Mutational notes on an antibody Fv modelled against YtzH-like protein

A tyrosine set among charged and polar helix residues is the most distinctive feature of the site studied here, on YtzH-like protein from Scopulibacillus. The binder is an antibody Fv, a paired VH and VL. Both structures and outcomes are computed: a structure prediction model's scoring of the interface, not an assay, decides every call below.

Target sequence: MAFLVLSHQHQMNLIRDIINSHQSDGTARLAEFEQLYRSANSLITQQQANHQLNQTLQSISSYSEQAMNLNTYDGHLQNNKNNFQGWLDTLQ

Starting design: VH: EVQLVQSGAEVKKPGSSVKVSCKASGYTNNNYWLHWVRQAPGQSLEWIGYIFTAFGNTDYNQKFKNRATLTVDNPTNTAYMELSSLRSEDTAFYYCVNTEFQISYWGQGTLVTVSS VL: DIQLTQSPSTLSASVGDRVTITCRASESVYYYEVNRLTWFQQKPGKAPKLLMYAASILHSGVPSRFSGSGSGTEFTLTISSLQPDDFATYYCQQRNFKSWSFGQGTKVEVK

The two are predicted to dock like this:
């Protein structure tokens, strides 16, 4: 119980930190997308998120998966920049 | 709400080409995967390839790589699948499929019949 | 290049029966913390309809009598009490980045 709760919160914090970095810096690395993808998928498959959070996690998972098929990320971040604040608001 | 509306049925002769359209609506941007899948009558589903519409990058099932071309016209939000050098074995329903995470939205299908 | 094999190919059942369909993958579909395995229902003349994704997550609006289990290479779809609307063909699908592949289908028909 305690380990699962800590893992959930750590995954949420990690997602929040990476999305904040993408929003503020406008740059990204493949490893960040891979970590977003792992963390979002882990939280989705645990099926503990409410409907709103789950929809946000699915969007972040898709955002990350899309980037993992690209060579450069500037355009991808630009295309998604209007999504970052809404995601962060849901992630609290 | 995402909707995919495909062009109508086609009857084609062997050796010709077909171009099936897939118009997307309900999207707010062009950041999505669009896959194409076919199903011959009475048979299973077969993956043709995908296009990532934001940048137009594609990948194909090796079986179709030399005959299939996937494109997108972002101003009209319409994707196209072109299959050349048609044979009778290409007779099938052709579907465009949008995915987000592992959820999929399917077009209604386009019957392509190849006969002489 | 992942091959999916479903069993059985055809299944005769009555309303109320428990139905189990299996899907076996030639290599693991567990990838980035998720089993990339999807189940579809298809009725004649219709596009496939999503039932489940990530092996076990029920899609919105799908009745709770449908359930999925498994991980890695072996997966099952279970219908706990078959209803008249459930006579259809069922497909499993894997979705890695590079390619999709589908099982050959399992037809569930009236006994």
């Amino acid at each position: 119980m305690a380990f699962l709760v800590l893992s959930h919160q750590h995954q949420m914090n990690l997602i929040r930190d990476i999305i904040n970095s993408h929003q503020s810096d406008g740059t990204a690395r493949l490893a960040e997308f891979e970590q977003l993808y792992r963390s979002a998928n882990s939280l989705i498959t645990q099926q503990q998120a409410n409907h709103q959070l789950n929809q946000t996690l699915q969007s972040i998972s898709s955002y990350s998966e899309q980037a993992m098929n690209l060579n450069t990320y500037d355009g991808h971040l630009q295309n998604n920049k209007n999504n970052f604040q809404g995601w962060l608001d849901t992630l609290q | 709400e995402v909707q995919l509306v495909q062009s109508g049925a086609e009857v084609k002769k062997p050796g010709s080409s077909v171009k099936v359209s897939c118009k997307a609506s309900g999207y707010t941007n062009n950041n999505y995967w669009l896959h194409w899948v076919r199903q011959a009558p009475g048979q299973s589903l077969e993956w043709i390839g995908y296009i990532f519409t934001a940048f137009g990058n594609t990948d194909y099932n090796q079986k179709f790589k030399n005959r299939a071309t996937l494109t997108v016209d972002n101003p009209t939000n319409t994707a196209y699948m072109e299959l050349s050098s048609l044979r009778s074995e290409d007779t099938a329903f052709y579907y465009c499929v949008n995915t987000e995470f592992q959820i999929s939205y399917w077009g209604q299908g386009t019957l392509v019949t190849v006969s002489s | 290049d992942i091959q999916l094999t479903q069993s059985p190919s055809t299944l005769s059942a009555s309303v109320g029966d428990r139905v189990t369909i299996t899907c076996r993958a030639s290599e693991s579909v567990y990838y980035y913390e998720v089993n990339r395995l999807t189940w579809f229902q298809q009725k004649p003349g219709k596009a496939p309809k999503l039932l489940m994704y990530a092996a076990s997550i029920l899609h919105s609006g799908v009745p709770s009598r449908f359930s999925g289990s498994g991980s890695g290479t072996e997966f099952t779809l279970t219908i706990s009490s078959l209803q008249p609307d459930d006579f259809a063909t069922y497909y499993c699908q894997q979705r890695n980045f590079k390619s999709w592949s589908f099982g050959q289908g399992t037809k569930v028909e009236v006994k």

The prefixes H: and L: mark the binder's heavy and light chains, each numbered sequentially from its first residue; residues without a prefix belong to the target. The tyrosine is Tyr37. Glu34, Arg38, Glu65 and Met68 lie around it, and the light chain covers this patch with L:Tyr32, L:Arg36 and L:Phe97. Elsewhere, H:Phe101 and L:Ile57 meet Ile44, while H:Trp33, H:Phe52 and H:Phe55 cover the area around Gln66, Asn69 and Leu70. The starting design is the first lead, and each design below carries its mutations on the current lead.

The first design carries L:Arg36Phe, in CDR-L1. In the starting design, L:Arg36 hydrogen-bonds to Tyr37 and forms a salt bridge with Glu65. For this binder, L:Arg36Phe is predicted to be binding-neutral, so the lead is unchanged. L:Phe36 packs against Tyr37 but makes neither polar contact, and H:Phe101 no longer packs on Ser61. Aromatic contact with Tyr37 probably offsets the lost charge pairing.

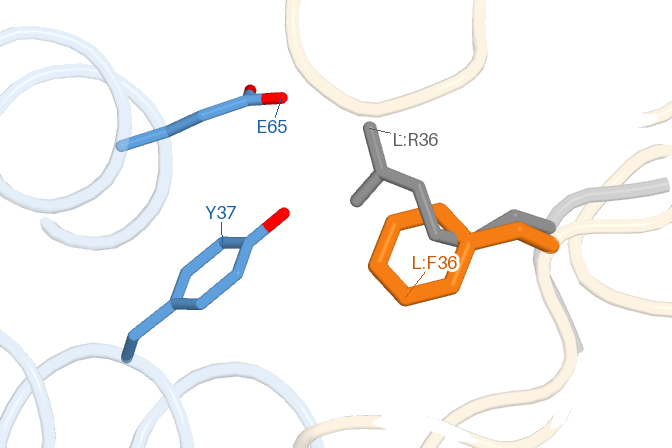
L:Arg36Phe, with the old side chain in gray, the new one in orange, and target residues Tyr37 and Glu65 in blue. Dashes in these pictures mark polar contacts in a single prediction; the description keeps to bonds found in a majority of the models.

The next design carries L:Tyr32Trp, also in CDR-L1. L:Tyr32 packs against Glu34, Tyr37, Arg38 and Met68, hydrogen-bonds to Glu34, and hydrogen-bonds through its backbone to Asn41. The predicted binding call for L:Tyr32Trp against the target is no change, and the lead stands. L:Trp32 keeps all the packing and the backbone bond but loses the hydrogen bond to Glu34; the L:Arg36 salt bridge with Glu65 is also absent. The likely reason is that another large aromatic ring preserves most of the contact.

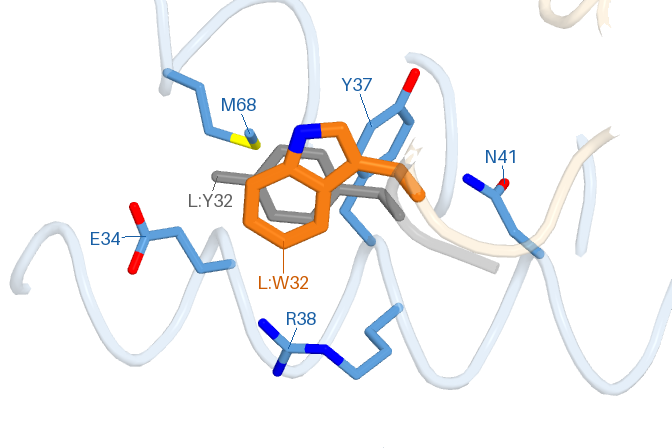
L:Tyr32Trp beside target residues Glu34, Tyr37, Arg38, Asn41 and Met68.

Two mutations come together next: H:Phe101Trp in CDR-H3 and L:Tyr32Arg. H:Phe101 packs on Ile44, Gln58 and Ser61 and makes a backbone hydrogen bond to Ser62; L:Tyr32 has the contacts just described. It would seem that the pair leaves predicted affinity for the target far lower, and the lead is kept. The model does not place either new side chain reliably, so no new contacts can be read. Arginine gives up the aromatic ring that tryptophan retains at L:32, which may contribute, but the pair does not show which mutation does the harm.

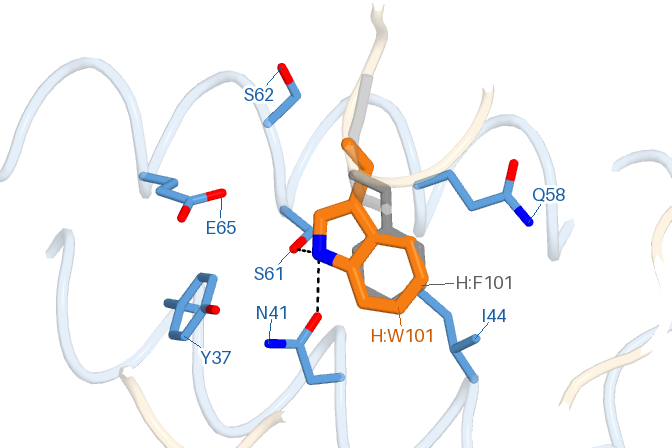
H:Phe101Trp with target residues Tyr37, Asn41, Ile44, Gln58, Ser61, Ser62 and Glu65.

L:Tyr53Asn changes a framework residue whose listed contact is a hydrogen bond to Gln58. What happens to predicted binding with L:Tyr53Asn is that it goes down sharply, and the lead stays as it is. The new residue's position is too uncertain to assign contacts. Asparagine is polar but much smaller than tyrosine, so it may fail to replace the contact with Gln58.

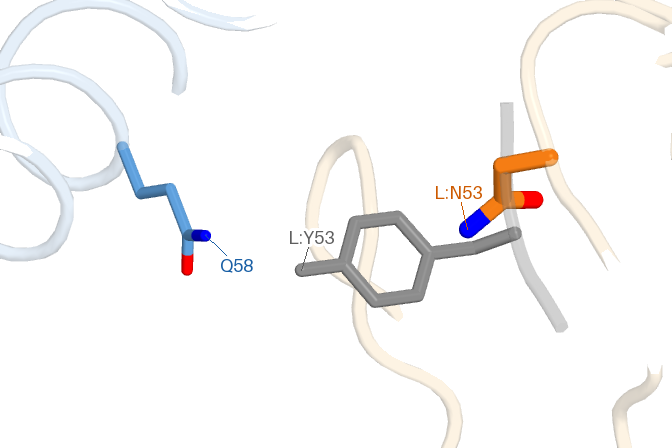
L:Tyr53Asn and target residue Gln58.

H:Thr53Pro lies in CDR-H2, where H:Thr53 has no steady contact with the target. For this binder, H:Thr53Pro is predicted to help binding, and it is carried forward in the new lead. H:Pro53 makes no steady contact either, and H:Phe101 loses its backbone hydrogen bond to Ser62. The contacts therefore do not explain the gain; proline's restricted backbone may steady the loop, but that is only a possibility.

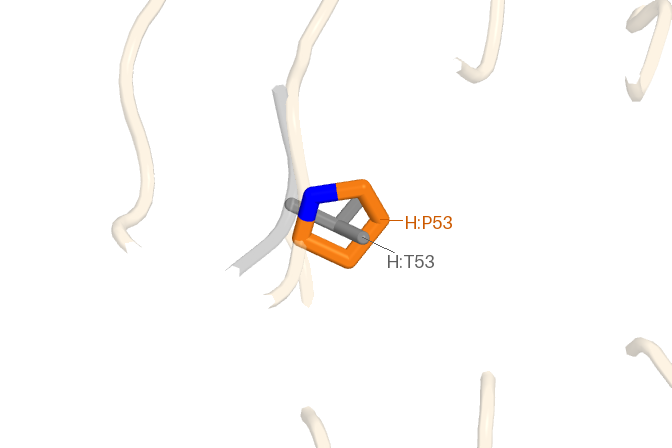
H:Thr53Pro, with no target residue close enough to be drawn.

The following design pairs L:Glu33Leu with L:Phe97Tyr, in CDR-L1 and CDR-L3. In the current lead, L:Glu33 packs on Arg38 and Ser42, and L:Phe97 on Glu65 and Met68. The predicted binding call for the pair against the target is a loss, so neither mutation is kept. L:Leu33 still meets Arg38 but not Ser42, while L:Tyr97 meets Glu65 and Asn69 rather than Met68. L:Tyr31 gains packing on Tyr37, but H:Trp33 loses Asn69 and L:Tyr53 loses its hydrogen bond to Gln58. Removing a negative charge beside Arg38 may be part of the cost, though the two mutations cannot be separated.

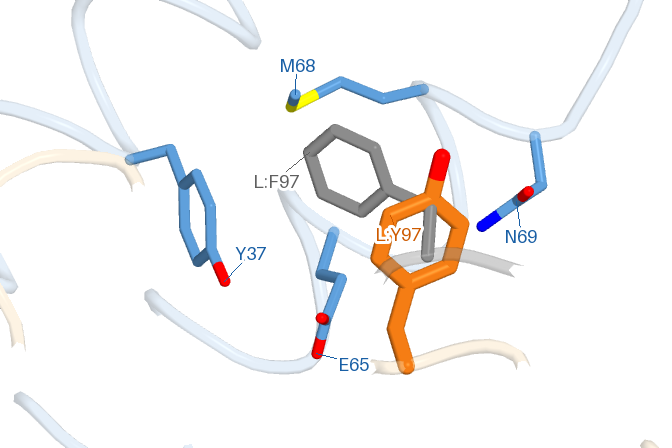
L:Phe97Tyr with target residues Tyr37, Glu65, Met68 and Asn69.

L:Ile57Lys alters CDR-L2, where L:Ile57 packs on Ile44 and Gln47. It would seem that L:Ile57Lys leaves predicted affinity for the target far lower, and the lead is unchanged. No dependable placement is available for the lysine. A charged side chain is a poor substitute for a greasy one next to Ile44, which is the likely reason.

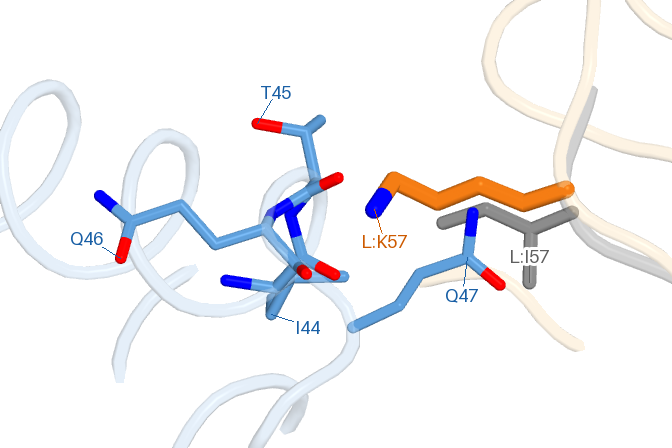
L:Ile57Lys, laid onto the earlier design's pose, with target residues Ile44, Thr45, Gln46 and Gln47.

L:Tyr31Gly and L:Val34Leu are made together in CDR-L1. L:Tyr31 has no steady target contact in the current lead, while L:Val34 packs on Asn41 and Thr45. What happens to predicted binding with the pair is that it goes up, and both mutations join the lead. L:Gly31 still has no steady contact, and L:Leu34 packs on Asn41 alone. L:Glu33 gains packing on Asn41, while H:Glu100 loses a hydrogen bond to Ser59. This mixed exchange does not clearly explain the gain, and neither mutation can claim it separately.

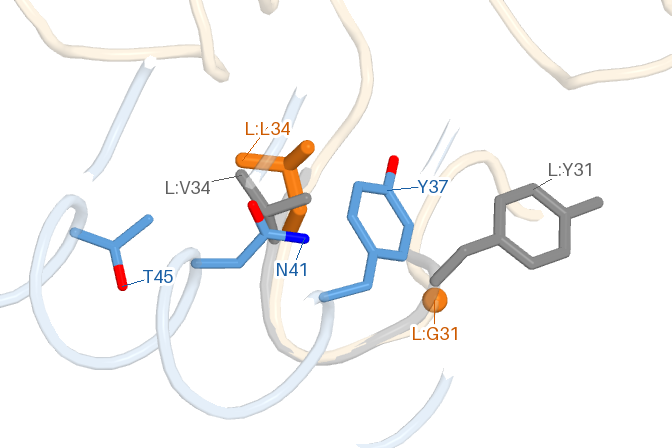
L:Val34Leu and L:Tyr31Gly with target residues Tyr37, Asn41 and Thr45.

The next pair is H:Trp33Leu, in CDR-H1, and H:Phe101Ala. H:Trp33 packs on Gln66 and Asn69; H:Phe101 packs on Ile44, Gln58 and Ser61. For this binder, the pair is predicted to hinder binding, and the lead remains. H:Leu33 only grazes Gln66 and Asn69, and H:Ala101 keeps just Gln58. New contacts form at Asn69: H:Tyr50 packs on it and hydrogen-bonds to it, and H:Asn57 hydrogen-bonds to its backbone. They do not seem to compensate for the loss of two large side chains, whose separate shares are unresolved here.

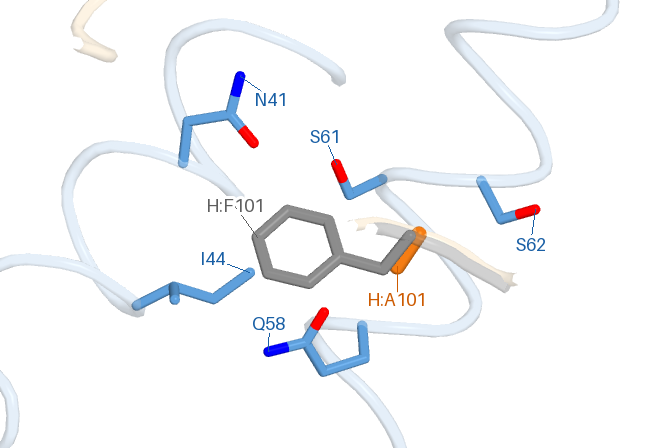
H:Phe101Ala with target residues Asn41, Ile44, Gln58, Ser61 and Ser62.

L:Phe97Leu returns to CDR-L3, where L:Phe97 packs on Tyr37, Glu65 and Met68. The predicted binding call for L:Phe97Leu against the target is no change, and the lead is retained. L:Leu97 packs only on Glu65, while H:Trp33 gains Glu65 and loses Asn69. Leucine keeps the position hydrophobic, which may be enough here despite the smaller contact.

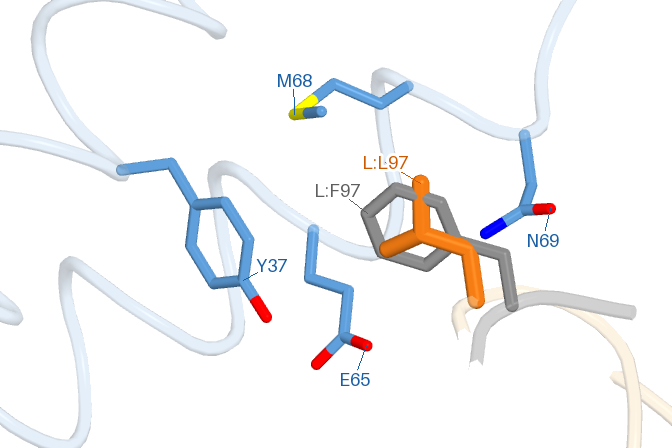
L:Phe97Leu with target residues Tyr37, Glu65, Met68 and Asn69.

H:Phe101Thr tests CDR-H3 without a companion mutation; H:Phe101 again starts with packing on Ile44, Gln58 and Ser61. It would seem that H:Phe101Thr leaves predicted affinity for the target lower, so the lead keeps its phenylalanine. H:Thr101 makes only slight contact with Gln58 and Ser62. A smaller, more polar side chain probably cannot replace the ring's contact with Ile44.

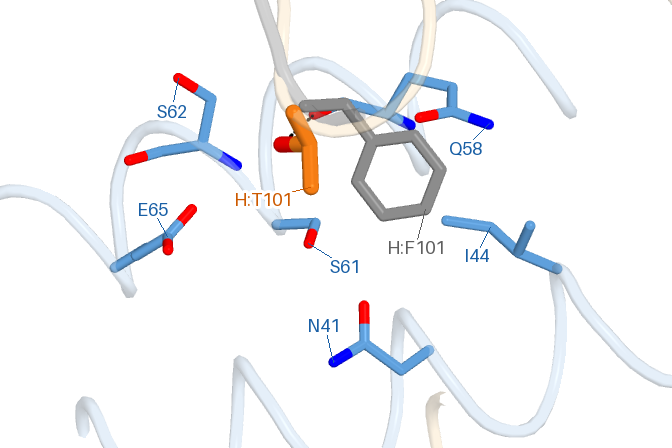
H:Phe101Thr with target residues Asn41, Ile44, Gln58, Ser61, Ser62 and Glu65.

H:Asn31Asp and L:Ile57Tyr are combined next. H:Asn31, in CDR-H1, lightly touches Gln66, His76 and Asn80, while L:Ile57 packs on Gln47. What happens to predicted binding with the pair is that it goes down sharply, and neither mutation is carried forward. Yet H:Asp31 makes a backbone hydrogen bond to Gln66, and L:Tyr57 packs on Thr45 and Gln47 and hydrogen-bonds to the backbone of Thr45. The listed contacts do not account for the loss, nor can it be assigned to one mutation.

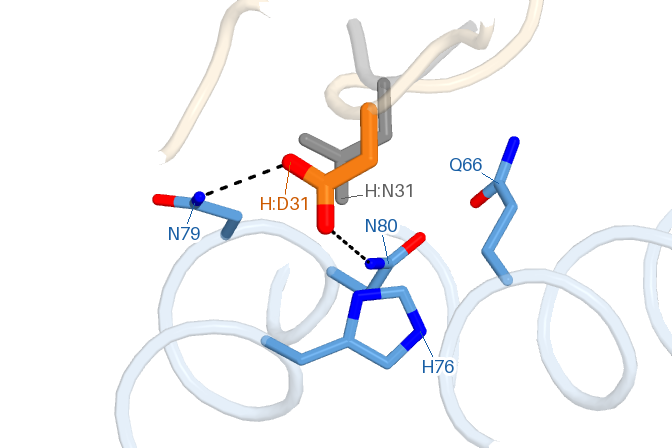
H:Asn31Asp with target residues Gln66, His76, Asn79 and Asn80.

H:Trp33Leu now appears alone, replacing the tryptophan that packs on Gln66 and Asn69. For this binder, H:Trp33Leu is predicted to be binding-neutral, and the lead stands. H:Leu33 packs on Gln66, while H:Tyr50 hydrogen-bonds to Asn69 and H:Asn57 to the backbone of Asn69. These polar contacts may offset the smaller side chain. The result also suggests that H:Phe101Ala accounts for much of the loss in the earlier pair.

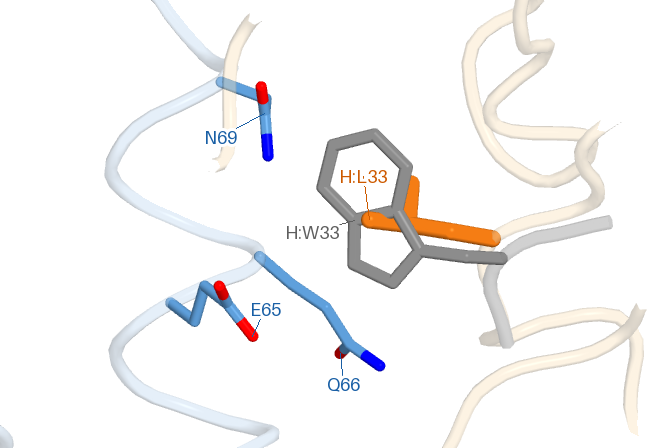
H:Trp33Leu with target residues Glu65, Gln66 and Asn69.

H:Glu100Gln changes a CDR-H3 residue that makes only marginal contact with Ser62 in the current lead. The predicted binding call for H:Glu100Gln against the target is no change, and the lead is kept. H:Gln100 has the same marginal contact, and H:Trp33 gains packing on Glu65. The negative charge probably matters little here, since it has no charged partner among the listed contacts.

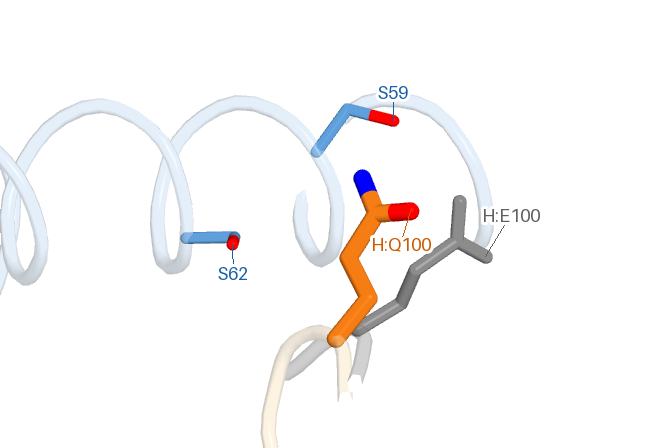
H:Glu100Gln with target residues Ser59 and Ser62.

H:Trp33Leu and L:Arg36Phe are then joined. H:Trp33 packs on Gln66 and Asn69, and L:Arg36 hydrogen-bonds to Tyr37. It would seem that the pair leaves predicted affinity for the target where it was, and the lead does not change. H:Leu33 has slight contact with Gln66 and Asn69, while L:Phe36 packs on Tyr37. H:Tyr50 packs on and hydrogen-bonds to Asn69, H:Asn57 hydrogen-bonds to that residue's backbone, and L:Phe97 loses Tyr37. Contacts gained around Asn69 and Tyr37 plausibly balance those lost.

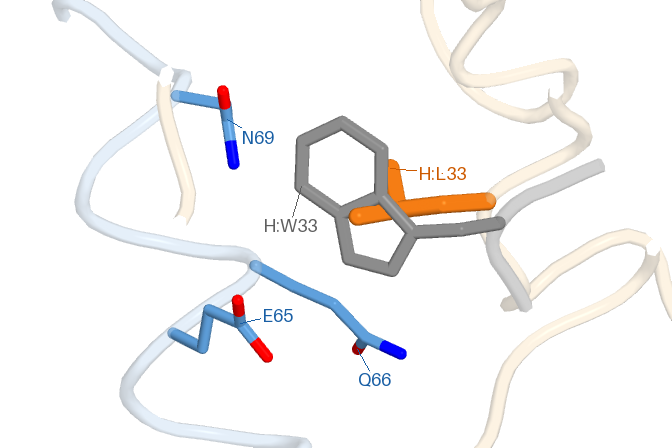
H:Trp33Leu with target residues Glu65, Gln66 and Asn69.

The overall best design is therefore the one carrying H:Thr53Pro, L:Tyr31Gly and L:Val34Leu, predicted to be far better than the starting design.

Final design: VH: EVQLVQSGAEVKKPGSSVKVSCKASGYTNNNYWLHWVRQAPGQSLEWIGYIFPAFGNTDYNQKFKNRATLTVDNPTNTAYMELSSLRSEDTAFYYCVNTEFQISYWGQGTLVTVSS VL: DIQLTQSPSTLSASVGDRVTITCRASESVYGYELNRLTWFQQKPGKAPKLLMYAASILHSGVPSRFSGSGSGTEFTLTISSLQPDDFATYYCQQRNFKSWSFGQGTKVEVK

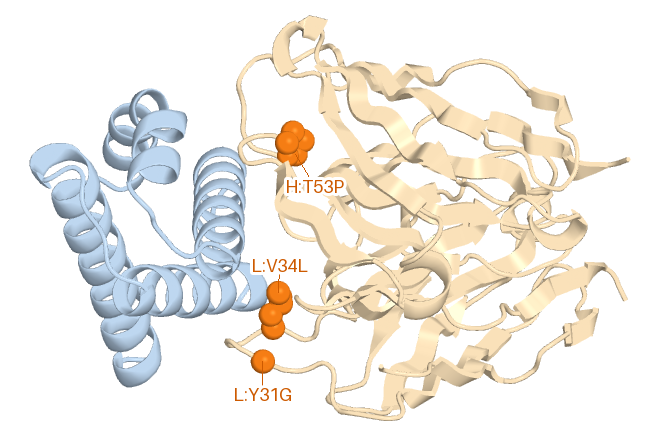
The whole final complex, with the target in pale blue, the binder in pale orange, and the side chains that differ from the start as orange spheres.

For this target, the predictions favor a large hydrophobic ring at H:101, against Ile44, Gln58 and Ser61: threonine alone is worse, and alanine is worse in a pair. Tryptophan there remains unresolved, having been tried only alongside L:Tyr32Arg. They favor isoleucine at L:57 near Ile44 and Gln47; lysine is strongly disfavored, while tyrosine fails only in combination. Tyrosine at L:53, facing Gln58, is also worth keeping, since asparagine costs much.

Around Tyr37 there is more freedom. L:32 accepts tyrosine or tryptophan, with arginine doubtful; L:36 accepts arginine or phenylalanine; L:97 accepts phenylalanine or leucine, with tyrosine unresolved. Keeping L:Glu33 beside Arg38 is the cautious choice, as its replacement was tried only in a losing pair. H:33 tolerates tryptophan or leucine, and H:100 glutamate or glutamine. Proline at H:53 is favored without any direct contact, as are glycine at L:31 and leucine at L:34 taken together. What to avoid most clearly is shrinking the side chain at H:101 or L:53, or placing a positive charge at L:57.